The target is the SAVED domain-containing protein from Escherichia coli.

Target sequence: MPSNNEGVIGLAISFTMEILERDLPTEFVGHTLHVQLNTGFRFDNLPEEEEQEKIVKKLSYIIAELKKQADEVHLFISAQASVIVRLGSLYQEGLHGAINVWHWNSIANCYEWYLKITSKDLY

Starting binder sequence: QSFYDAEGRATGRAVFDLSRDAHEILARIEEELAEVEARLRRDPSEADRRLFRALRAARRQLRRAIRVYERVGFDDDDGITLAPLIFERARQ

A model of the two together, with the target as the first chain:
């Protein structure tokens, strides 16, 4: 593990509901970037399929770039199921490495724990 | 205007295009860091130490966001915005 927080970065993907600083584990405060749709936070906010595909591809490239900048990339996701499935379908071990995906606990209202995802977990 | 309050929390949310505004925003953060650092050398306080840490974190994350914009490429047609998380507290 890196000896400083500069080796760890969070990415909050806020499409349906806004992910707030208080929703994050304490260690990710000040270490997290935020991606949102330019049209706001709504379940019915996705564009048509072709534009959605472009957005998801861009998300995949953002994650890959962050993996070049940091030792660990952690995802906090509030998005439509179709976005999450499409994003997962673009996973490539050589591009993304191991990705840490956090679980939202709706009782505690926070991202509580994560699973490390690799090619062995997806293929 | 300061990006952070005395508790180190973001004071506003900026909706901005990092490809156009990022270097100006970064320059503003650098100015605030220099001012806070100078104050800390003269008269240490816990409030200024929190502010210094928050500004350094904002600078680091803004630099990371800028690199992503430059290497991945973004335009108005992408339909998404990438920014440090701390900038979305504008409605508080």

All structures and binding outcomes described here come from computation, and none has been measured.

## Variant 1: R13Y, A57E, Q61R

The binder's Arg13, in a loop, forms a salt bridge with target Glu18. On the binder's second helix, Ala57 rests against target Gly30, and Gln61 against target Gly30 and His31.

Binding after these changes is predicted to be weaker, so the starting design remains the parent sequence. The binder shifts: Tyr13 finds no lasting partner, Glu57 only grazes target Gly30, and Arg61 hydrogen-bonds to that glycine's backbone. The lost salt bridge may contribute, but the effects cannot be separated.

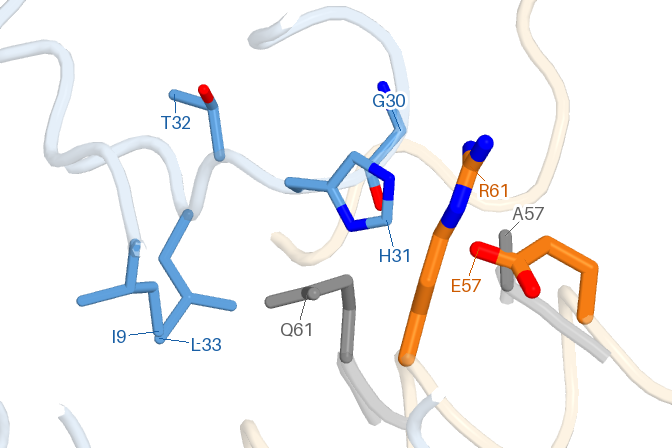
Q61R and A57E near target Ile9, Gly30, His31 and Leu33, with old side chains in gray, new ones in orange and target residues in blue. Here and below, any dashes link polar atoms that lie close in one sampled model; the text follows the consensus of the predictions, so the two can differ.

## Variant 2: A65S

Ala65, on the binder's second helix, sits against target Leu33.

Should A65S be made, recognition of the target is expected to deteriorate, and the change is dropped. Ser65 hardly reaches the leucine, and a new salt bridge between binder Arg60 and target Glu6 does not compensate. A hydroxyl is probably a poor match for this nonpolar spot.

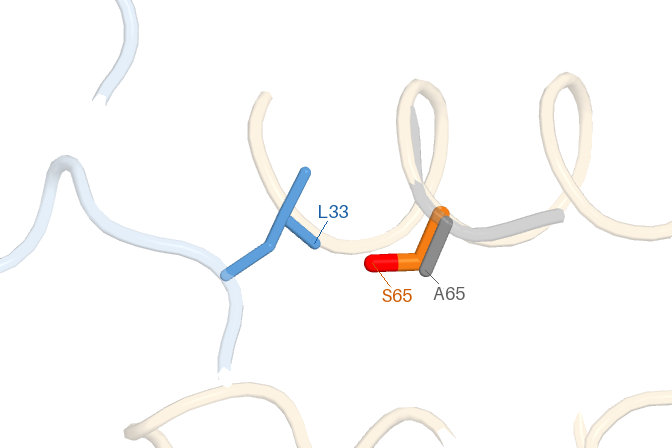
A65S beside target Leu33.

## Variant 3: R64E, R71Y, D78Y

The binder's helical Arg64 touches target Ile9 and hydrogen-bonds to the backbone of target Glu6. Binder Arg71, further along the helix, and Asp78, in the following loop, form salt bridges with target Glu65 and Lys58, respectively.

Taken together, these changes appear to strongly disfavor predicted binding and are discarded. The variant cannot be placed reliably on the target. Removing complementary charges while putting an acid near target Glu6 is a plausible cause.

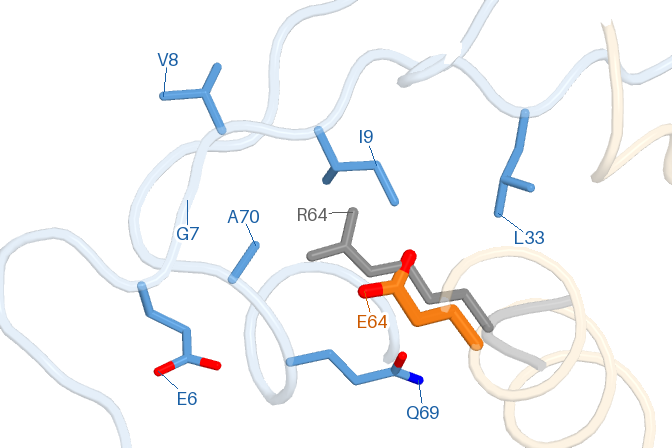
R64E with target Glu6, Ile9, Leu33 and Gln69.

## Variant 4: Q61L, T81S, P84L

Binder Gln61 lies against target Gly30 and His31. In the binder's second strand, Thr81 hydrogen-bonds to target Gln36 and Asn38, while Pro84 skims target Thr32, Leu33 and His34.

Compared with the parent sequence, this variant is predicted to bind better, and it becomes the new parent. Leu61 nestles among target Ile9, His31, Thr32 and Leu33. Ser81 still bonds to target Gln36 and Asn38, and Leu84 has no persistent contact. Filling a partly hydrophobic patch with Leu61 is the likeliest explanation, although that change is not tested alone.

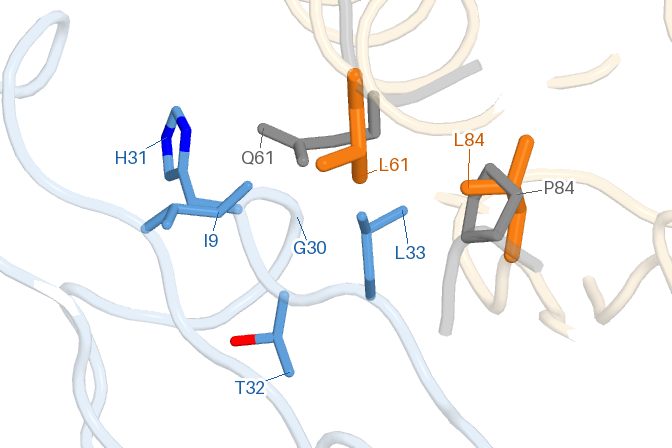
Q61L and P84L with target Ile9, His31, Thr32 and Leu33.

## Variant 5: R67Y, R71K, V72Y

All three positions lie on the binder's second helix and face a target helix. Arg67 touches target Gln69, Arg71 pairs with target Glu65, and Val72 fits against target Tyr61, Ile62 and Glu65.

Here the changes sharply lower predicted binding, and the parent sequence stays. No dependable arrangement of the complex emerges. Lysine preserves the charge at 71, so suspicion falls more on the tyrosines, particularly a large ring replacing the compact valine.

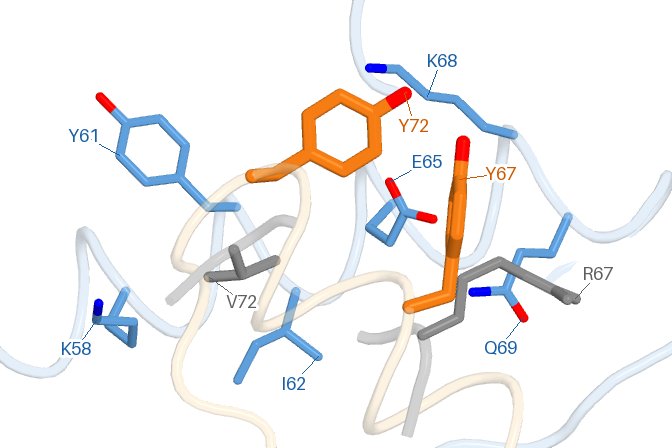
V72Y and R67Y overlaid on the parent's pose, with target Tyr61, Ile62, Glu65 and Gln69.

## Variant 6: V72R

This time the binder's Val72, which contacts target Tyr61, Ile62 and Glu65, is changed alone.

Binding after V72R is predicted to be much weaker, and valine is retained. The model cannot settle on how the variant binds. Although target Glu65 offers an opposite charge, the site seems to suit a small nonpolar side chain, which would also fit the result with tyrosine.

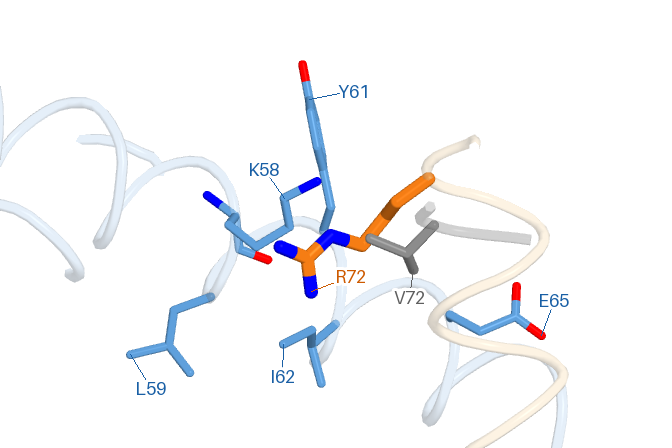
V72R overlaid on the parent's pose, with target Lys58, Tyr61, Ile62 and Glu65.

## Variant 7: D78K

The binder's loop residue Asp78 forms a salt bridge with target Lys58.

Should D78K be made, recognition is expected to deteriorate severely, so Asp78 stays. The binder shifts, and Lys78 lies against target Lys54. The reversal removes an attraction and brings positive charge to a lysine-bearing surface, which probably explains the loss.

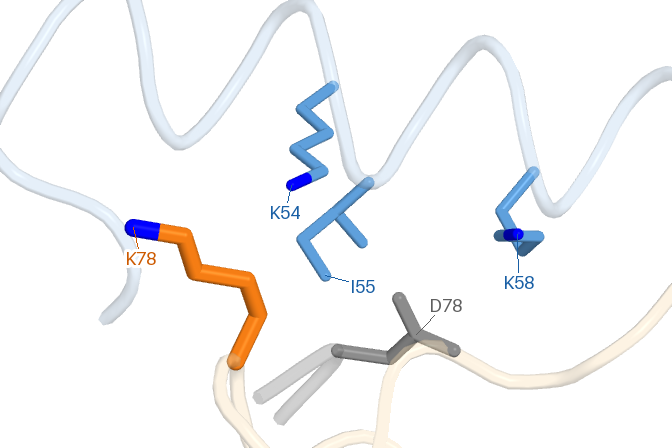
D78K with target Lys54, Ile55 and Lys58.

## Variant 8: L85R

Leu85, in the binder's second strand, touches target Glu21 and His34.

Taken on its own, L85R appears to favor predicted binding, and it joins the parent sequence. Arg85 keeps those contacts, forms a salt bridge with target Glu18, and hydrogen-bonds to target His34 and Gln36, though binder Ser81 loses its bond to target Asn38. Arginine likely suits this acidic, polar patch because its long stem still packs while its charged tip reaches partners that leucine cannot use.

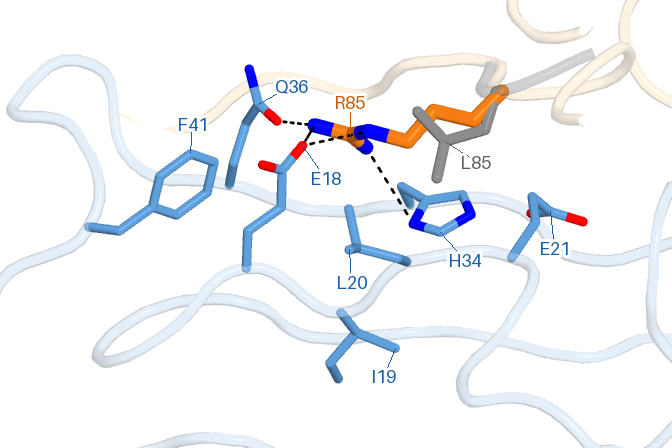
L85R with target Glu18, Glu21, His34 and Gln36.

## Variant 9: G79E, I80M, L82K

The binder's Gly79 makes a backbone hydrogen bond with target Asn38 just before the second strand. Within that strand, Ile80 sits against target Val35, Ile55 and Leu59, and Leu82 brushes target His34 and Val35.

Against the parent sequence, this variant is predicted to be far worse and is set aside. Met80 keeps the hydrophobic contacts, but Glu79 lies close to the like-charged target Glu51, and Lys82 only skims target Asn38. Binder Ala83 also loses its backbone bond to target His34. Repulsion and disturbed strand pairing may both contribute.

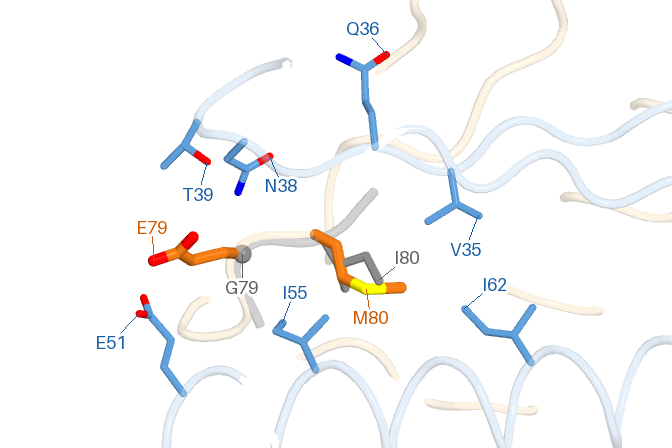
I80M and G79E with target Val35, Asn38, Glu51 and Ile55.

## Variant 10: V68Y, D77Y, A83Q

The binder's helical Val68 fits against target Ile62, Glu65 and Leu66. The backbone of its loop residue Asp77 bonds to target Lys54, and its strand residue Ala83 pairs with the backbone of target His34.

Here the changes greatly reduce predicted binding, and none is kept. The binder's placement is too uncertain to read contacts from. Tyrosine at 68 may crowd the meeting of the two helices, but it is not isolated.

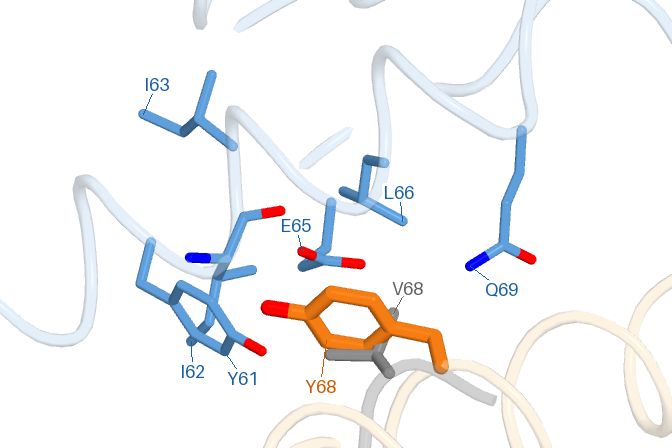
V68Y with target Ile62, Glu65, Leu66 and Gln69.

## Variant 11: L61I, V72R, D78E

Binder Leu61 contacts target Ile9, His31, Thr32 and Leu33. Binder Val72 meets target Tyr61, Ile62 and Glu65, and binder Asp78 pairs with target Lys58.

Binding after these changes is predicted to be far weaker, leaving the parent sequence as it is. No trustworthy complex is obtained. Since V72R alone gives a similar result, we learn little about the two conservative changes, except that they do not rescue it.

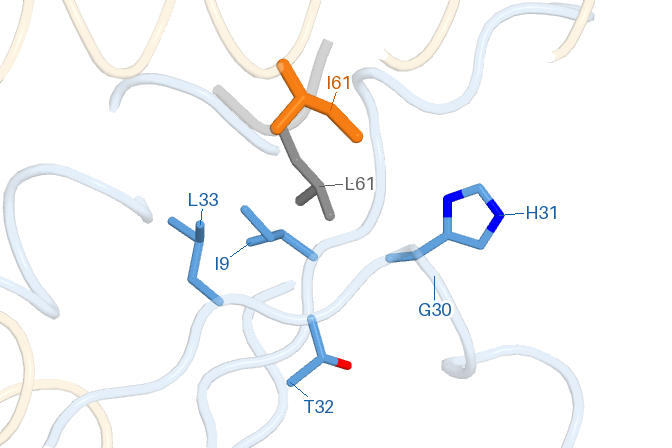
L61I overlaid on the parent's pose, with target Ile9, His31, Thr32 and Leu33.

## Variant 12: F74Y, I86Q, R91M

Phe74, in the loop after the binder's second helix, touches target Ile62. Binder Ile86, in the second strand, grazes target Gly30, and binder Arg91, near the chain's end, sits close to the like-charged target Arg22.

Should these changes be made, recognition is expected to deteriorate, so they are not adopted. Tyr74 and Met91 have no stable contacts, and Gln86 only brushes target Glu21. Losing the nonpolar contact at 74 may outweigh any relief of repulsion at 91, even though binder Leu82 now reaches target Ile62.

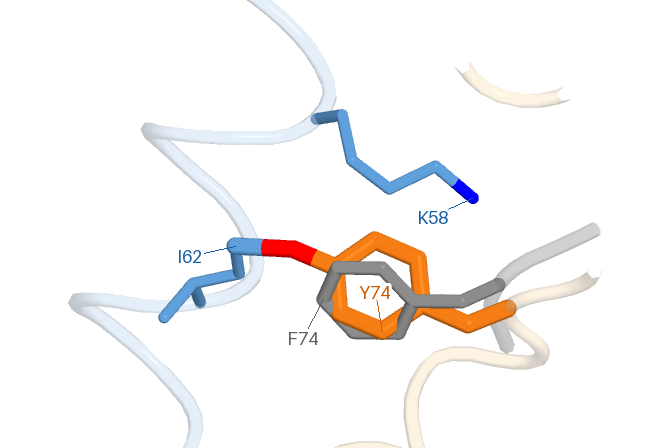
F74Y with target Lys58 and Ile62.

## Variant 13: F87E

Phe87, in the binder's final loop, has no consistent contact with the target.

Taken on its own, F87E appears neutral for predicted binding, and the parent sequence is unchanged. Glu87 lies against target Leu20 and Glu21 and hydrogen-bonds to the latter's backbone. New contacts need not bring a gain: the cost of taking an acid out of water beside another acid may cancel the benefit.

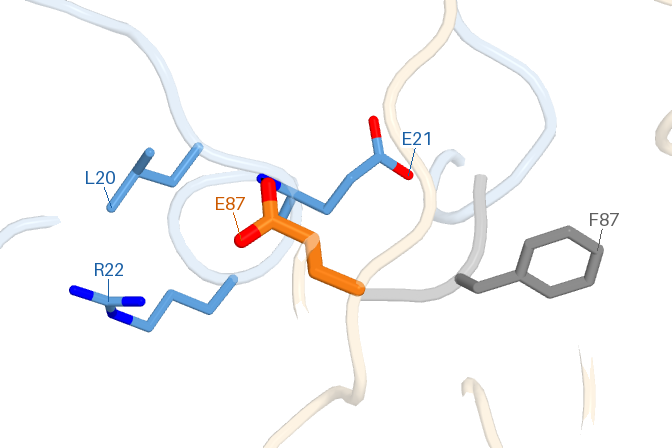
F87E with target Leu20, Glu21 and Arg22.

## Variant 14: A57I, D78N, R85Y

The binder's Ala57 lightly touches target Gly30 and His31, and its Asp78 pairs with target Lys58. Binder Arg85 forms a salt bridge with target Glu18 and also engages target Glu21, His34 and Gln36.

Relative to the parent sequence, this variant is predicted to be much worse, and it is abandoned. Its position on the target is unresolved. Neutralizing both 78 and 85 removes charge pairs that earlier single changes suggest are valuable, though the bulkier Ile57 could also matter.

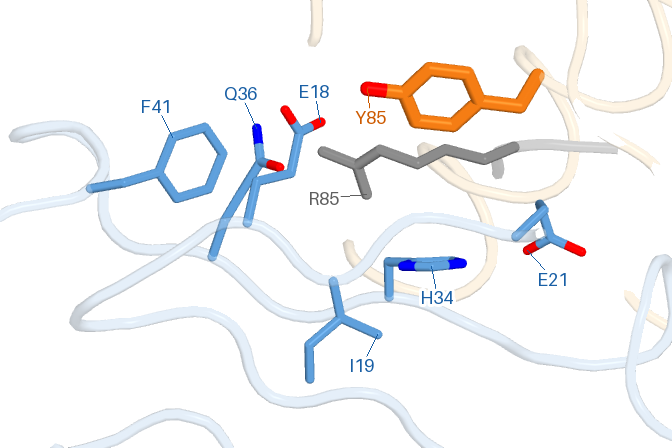
R85Y overlaid on the parent's pose, with target Glu18, Glu21, His34 and Gln36.

## Variant 15: E31R, F74L, F87E

Glu31, on the binder's first helix, and Phe87, in its final loop, have no lasting target contacts. Binder Phe74 touches target Ile62.

Here the changes raise predicted binding, and all three enter the parent sequence. Arg31 has no regular partner, Leu74 keeps the contact with target Ile62, and Glu87 again engages target Leu20 and Glu21. Hydrogen bonds from binder Gly73, Asp77 and Arg85 are lost. Because F87E alone is neutral, the gain presumably involves the other changes or the combination, but the contacts do not explain it.

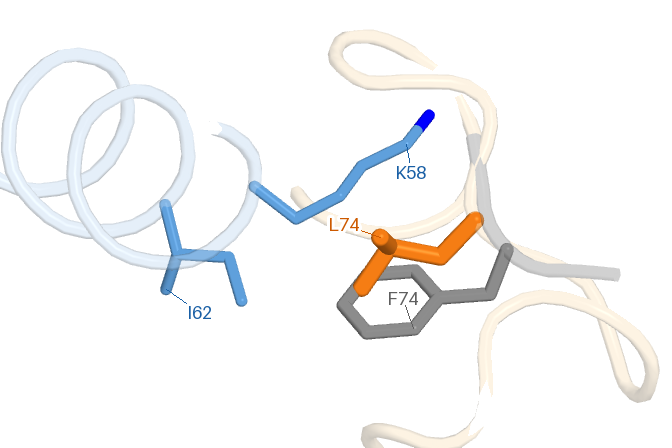
F74L with target Lys58 and Ile62.

## Variant 16: F52R, I80S, A83V

Phe52, on the binder's second helix, makes no regular target contact. In the binder's strand, Ile80 sits among target Val35, Leu37, Ile55 and Leu59, and Ala83 pairs with the backbone of target His34.

Binding after these changes is predicted to be weaker, so the parent sequence stands. Arg52 finds no partner, Ser80 hydrogen-bonds to target Glu51, and Val83 pairs with target Gln36 instead of His34. The binder moves, and its Asp78 loses the salt bridge to target Lys58. Without a hydrophobic anchor at 80, the strand seems to slip out of register.

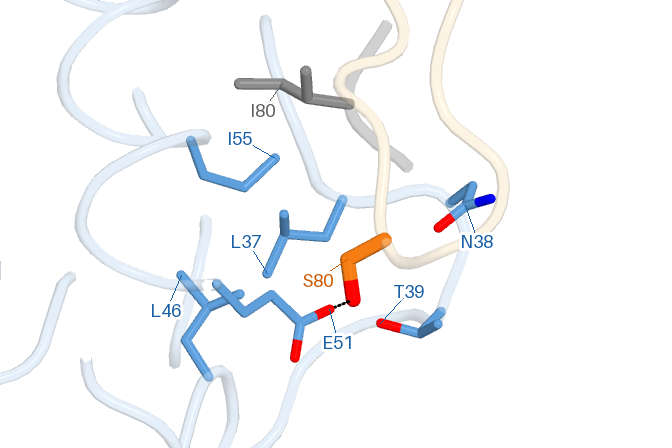
I80S with the old binder overlaid on the new pose, near target Leu37, Asn38, Glu51 and Ile55.

## Variant 17: I80S, E87Y, R89E

Binder Ile80 contacts target Val35, Leu37, Ile55 and Leu59. In the binder's final loop, Glu87 engages target Leu20 and Glu21, while Arg89 hydrogen-bonds to target Thr26 and touches target Val29.

Should these changes be made, recognition is expected to deteriorate greatly, and they are rejected. Ser80 again bonds to target Glu51, Tyr87 bonds to target Glu18, and Glu89 only skims target Glu21 and Arg22. The binder shifts and loses its original strand pairing. Seeing this in both I80S variants supports the anchor idea, and losing Arg89 may add to the damage.

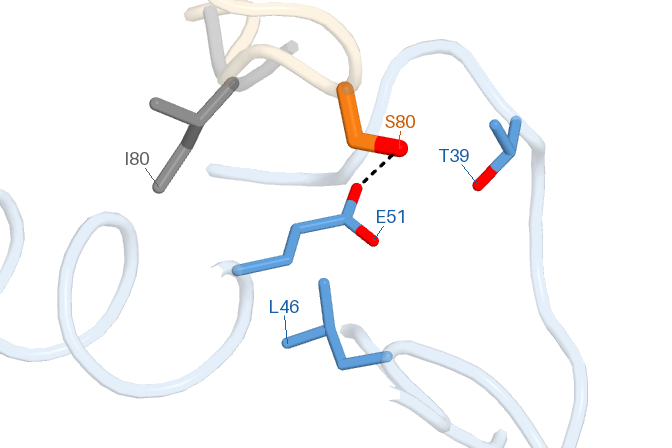
I80S with the old binder overlaid on the new pose, near target Thr39, Leu46 and Glu51.

## Variant 18: D17E, A65M, A83W

Asp17, in the binder's first strand, grazes target Gln36. Binder Ala65 rests on target Leu33, and binder Ala83 pairs with the backbone of target His34.

Taken as a group, these changes appear to disfavor predicted binding and are not carried forward. Glu17 has no stable contact, and Met65 still touches target Leu33. Trp83 keeps the backbone bond and adds contacts with target His34 and Gln36, while binder Arg85 no longer lies snugly against target Glu18. Crowding by the larger side chains is possible, but the contacts give no clear cause.

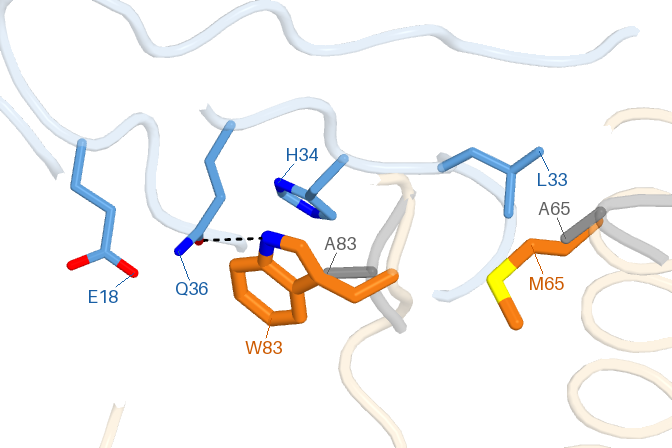
A83W and A65M with target Glu18, Leu33, His34 and Gln36.

## The final design and the target's preferences

The best design overall is variant 15, which carries E31R, Q61L, F74L, T81S, P84L, L85R and F87E. It is predicted to bind far better than the starting design, with a confidently modelled interface.

Final binder sequence: QSFYDAEGRATGRAVFDLSRDAHEILARIERELAEVEARLRRDPSEADRRLFRALRAARRLLRRAIRVYERVGLDDDDGISLALRIEERARQ

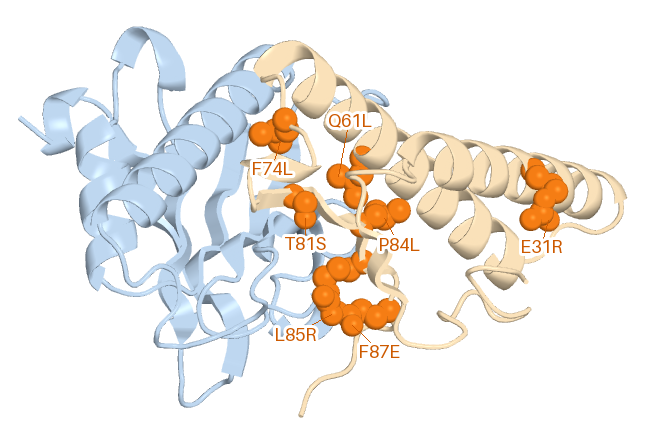
The whole final complex, with the target in pale blue, the binder in pale orange and side chains that differ from the start as orange spheres.

The predictions favor a binder that lays a helix across the target's nonpolar surface and pairs a strand with the target's backbone. On the binder's helix, they favor leucine at 61 against target Ile9 and Leu33, alanine at 65, and compact valines at 68 and 72 against the target helix from Tyr61 to Leu66. A nonpolar residue at binder position 74 covers target Ile62. Binder Gly79, Ser81 and Ala83 pair with target Asn38, Gln36 and His34, apparently held in register by the hydrophobic Ile80.

Around this core, the predictions favor complementary charges: aspartate at binder position 78 for target Lys58, and arginine at 85, and probably 13, for target Glu18. Binder Arg64, Arg67, Arg71 and Arg89 also contribute contacts, though none is tested alone.

The clearest things to avoid, according to the predictions, are serine at binder position 65, arginine at 72 and lysine at 78. Combined changes also argue, less directly, against tyrosine at 68 or 72, an acid at 79 and a small polar residue at 80.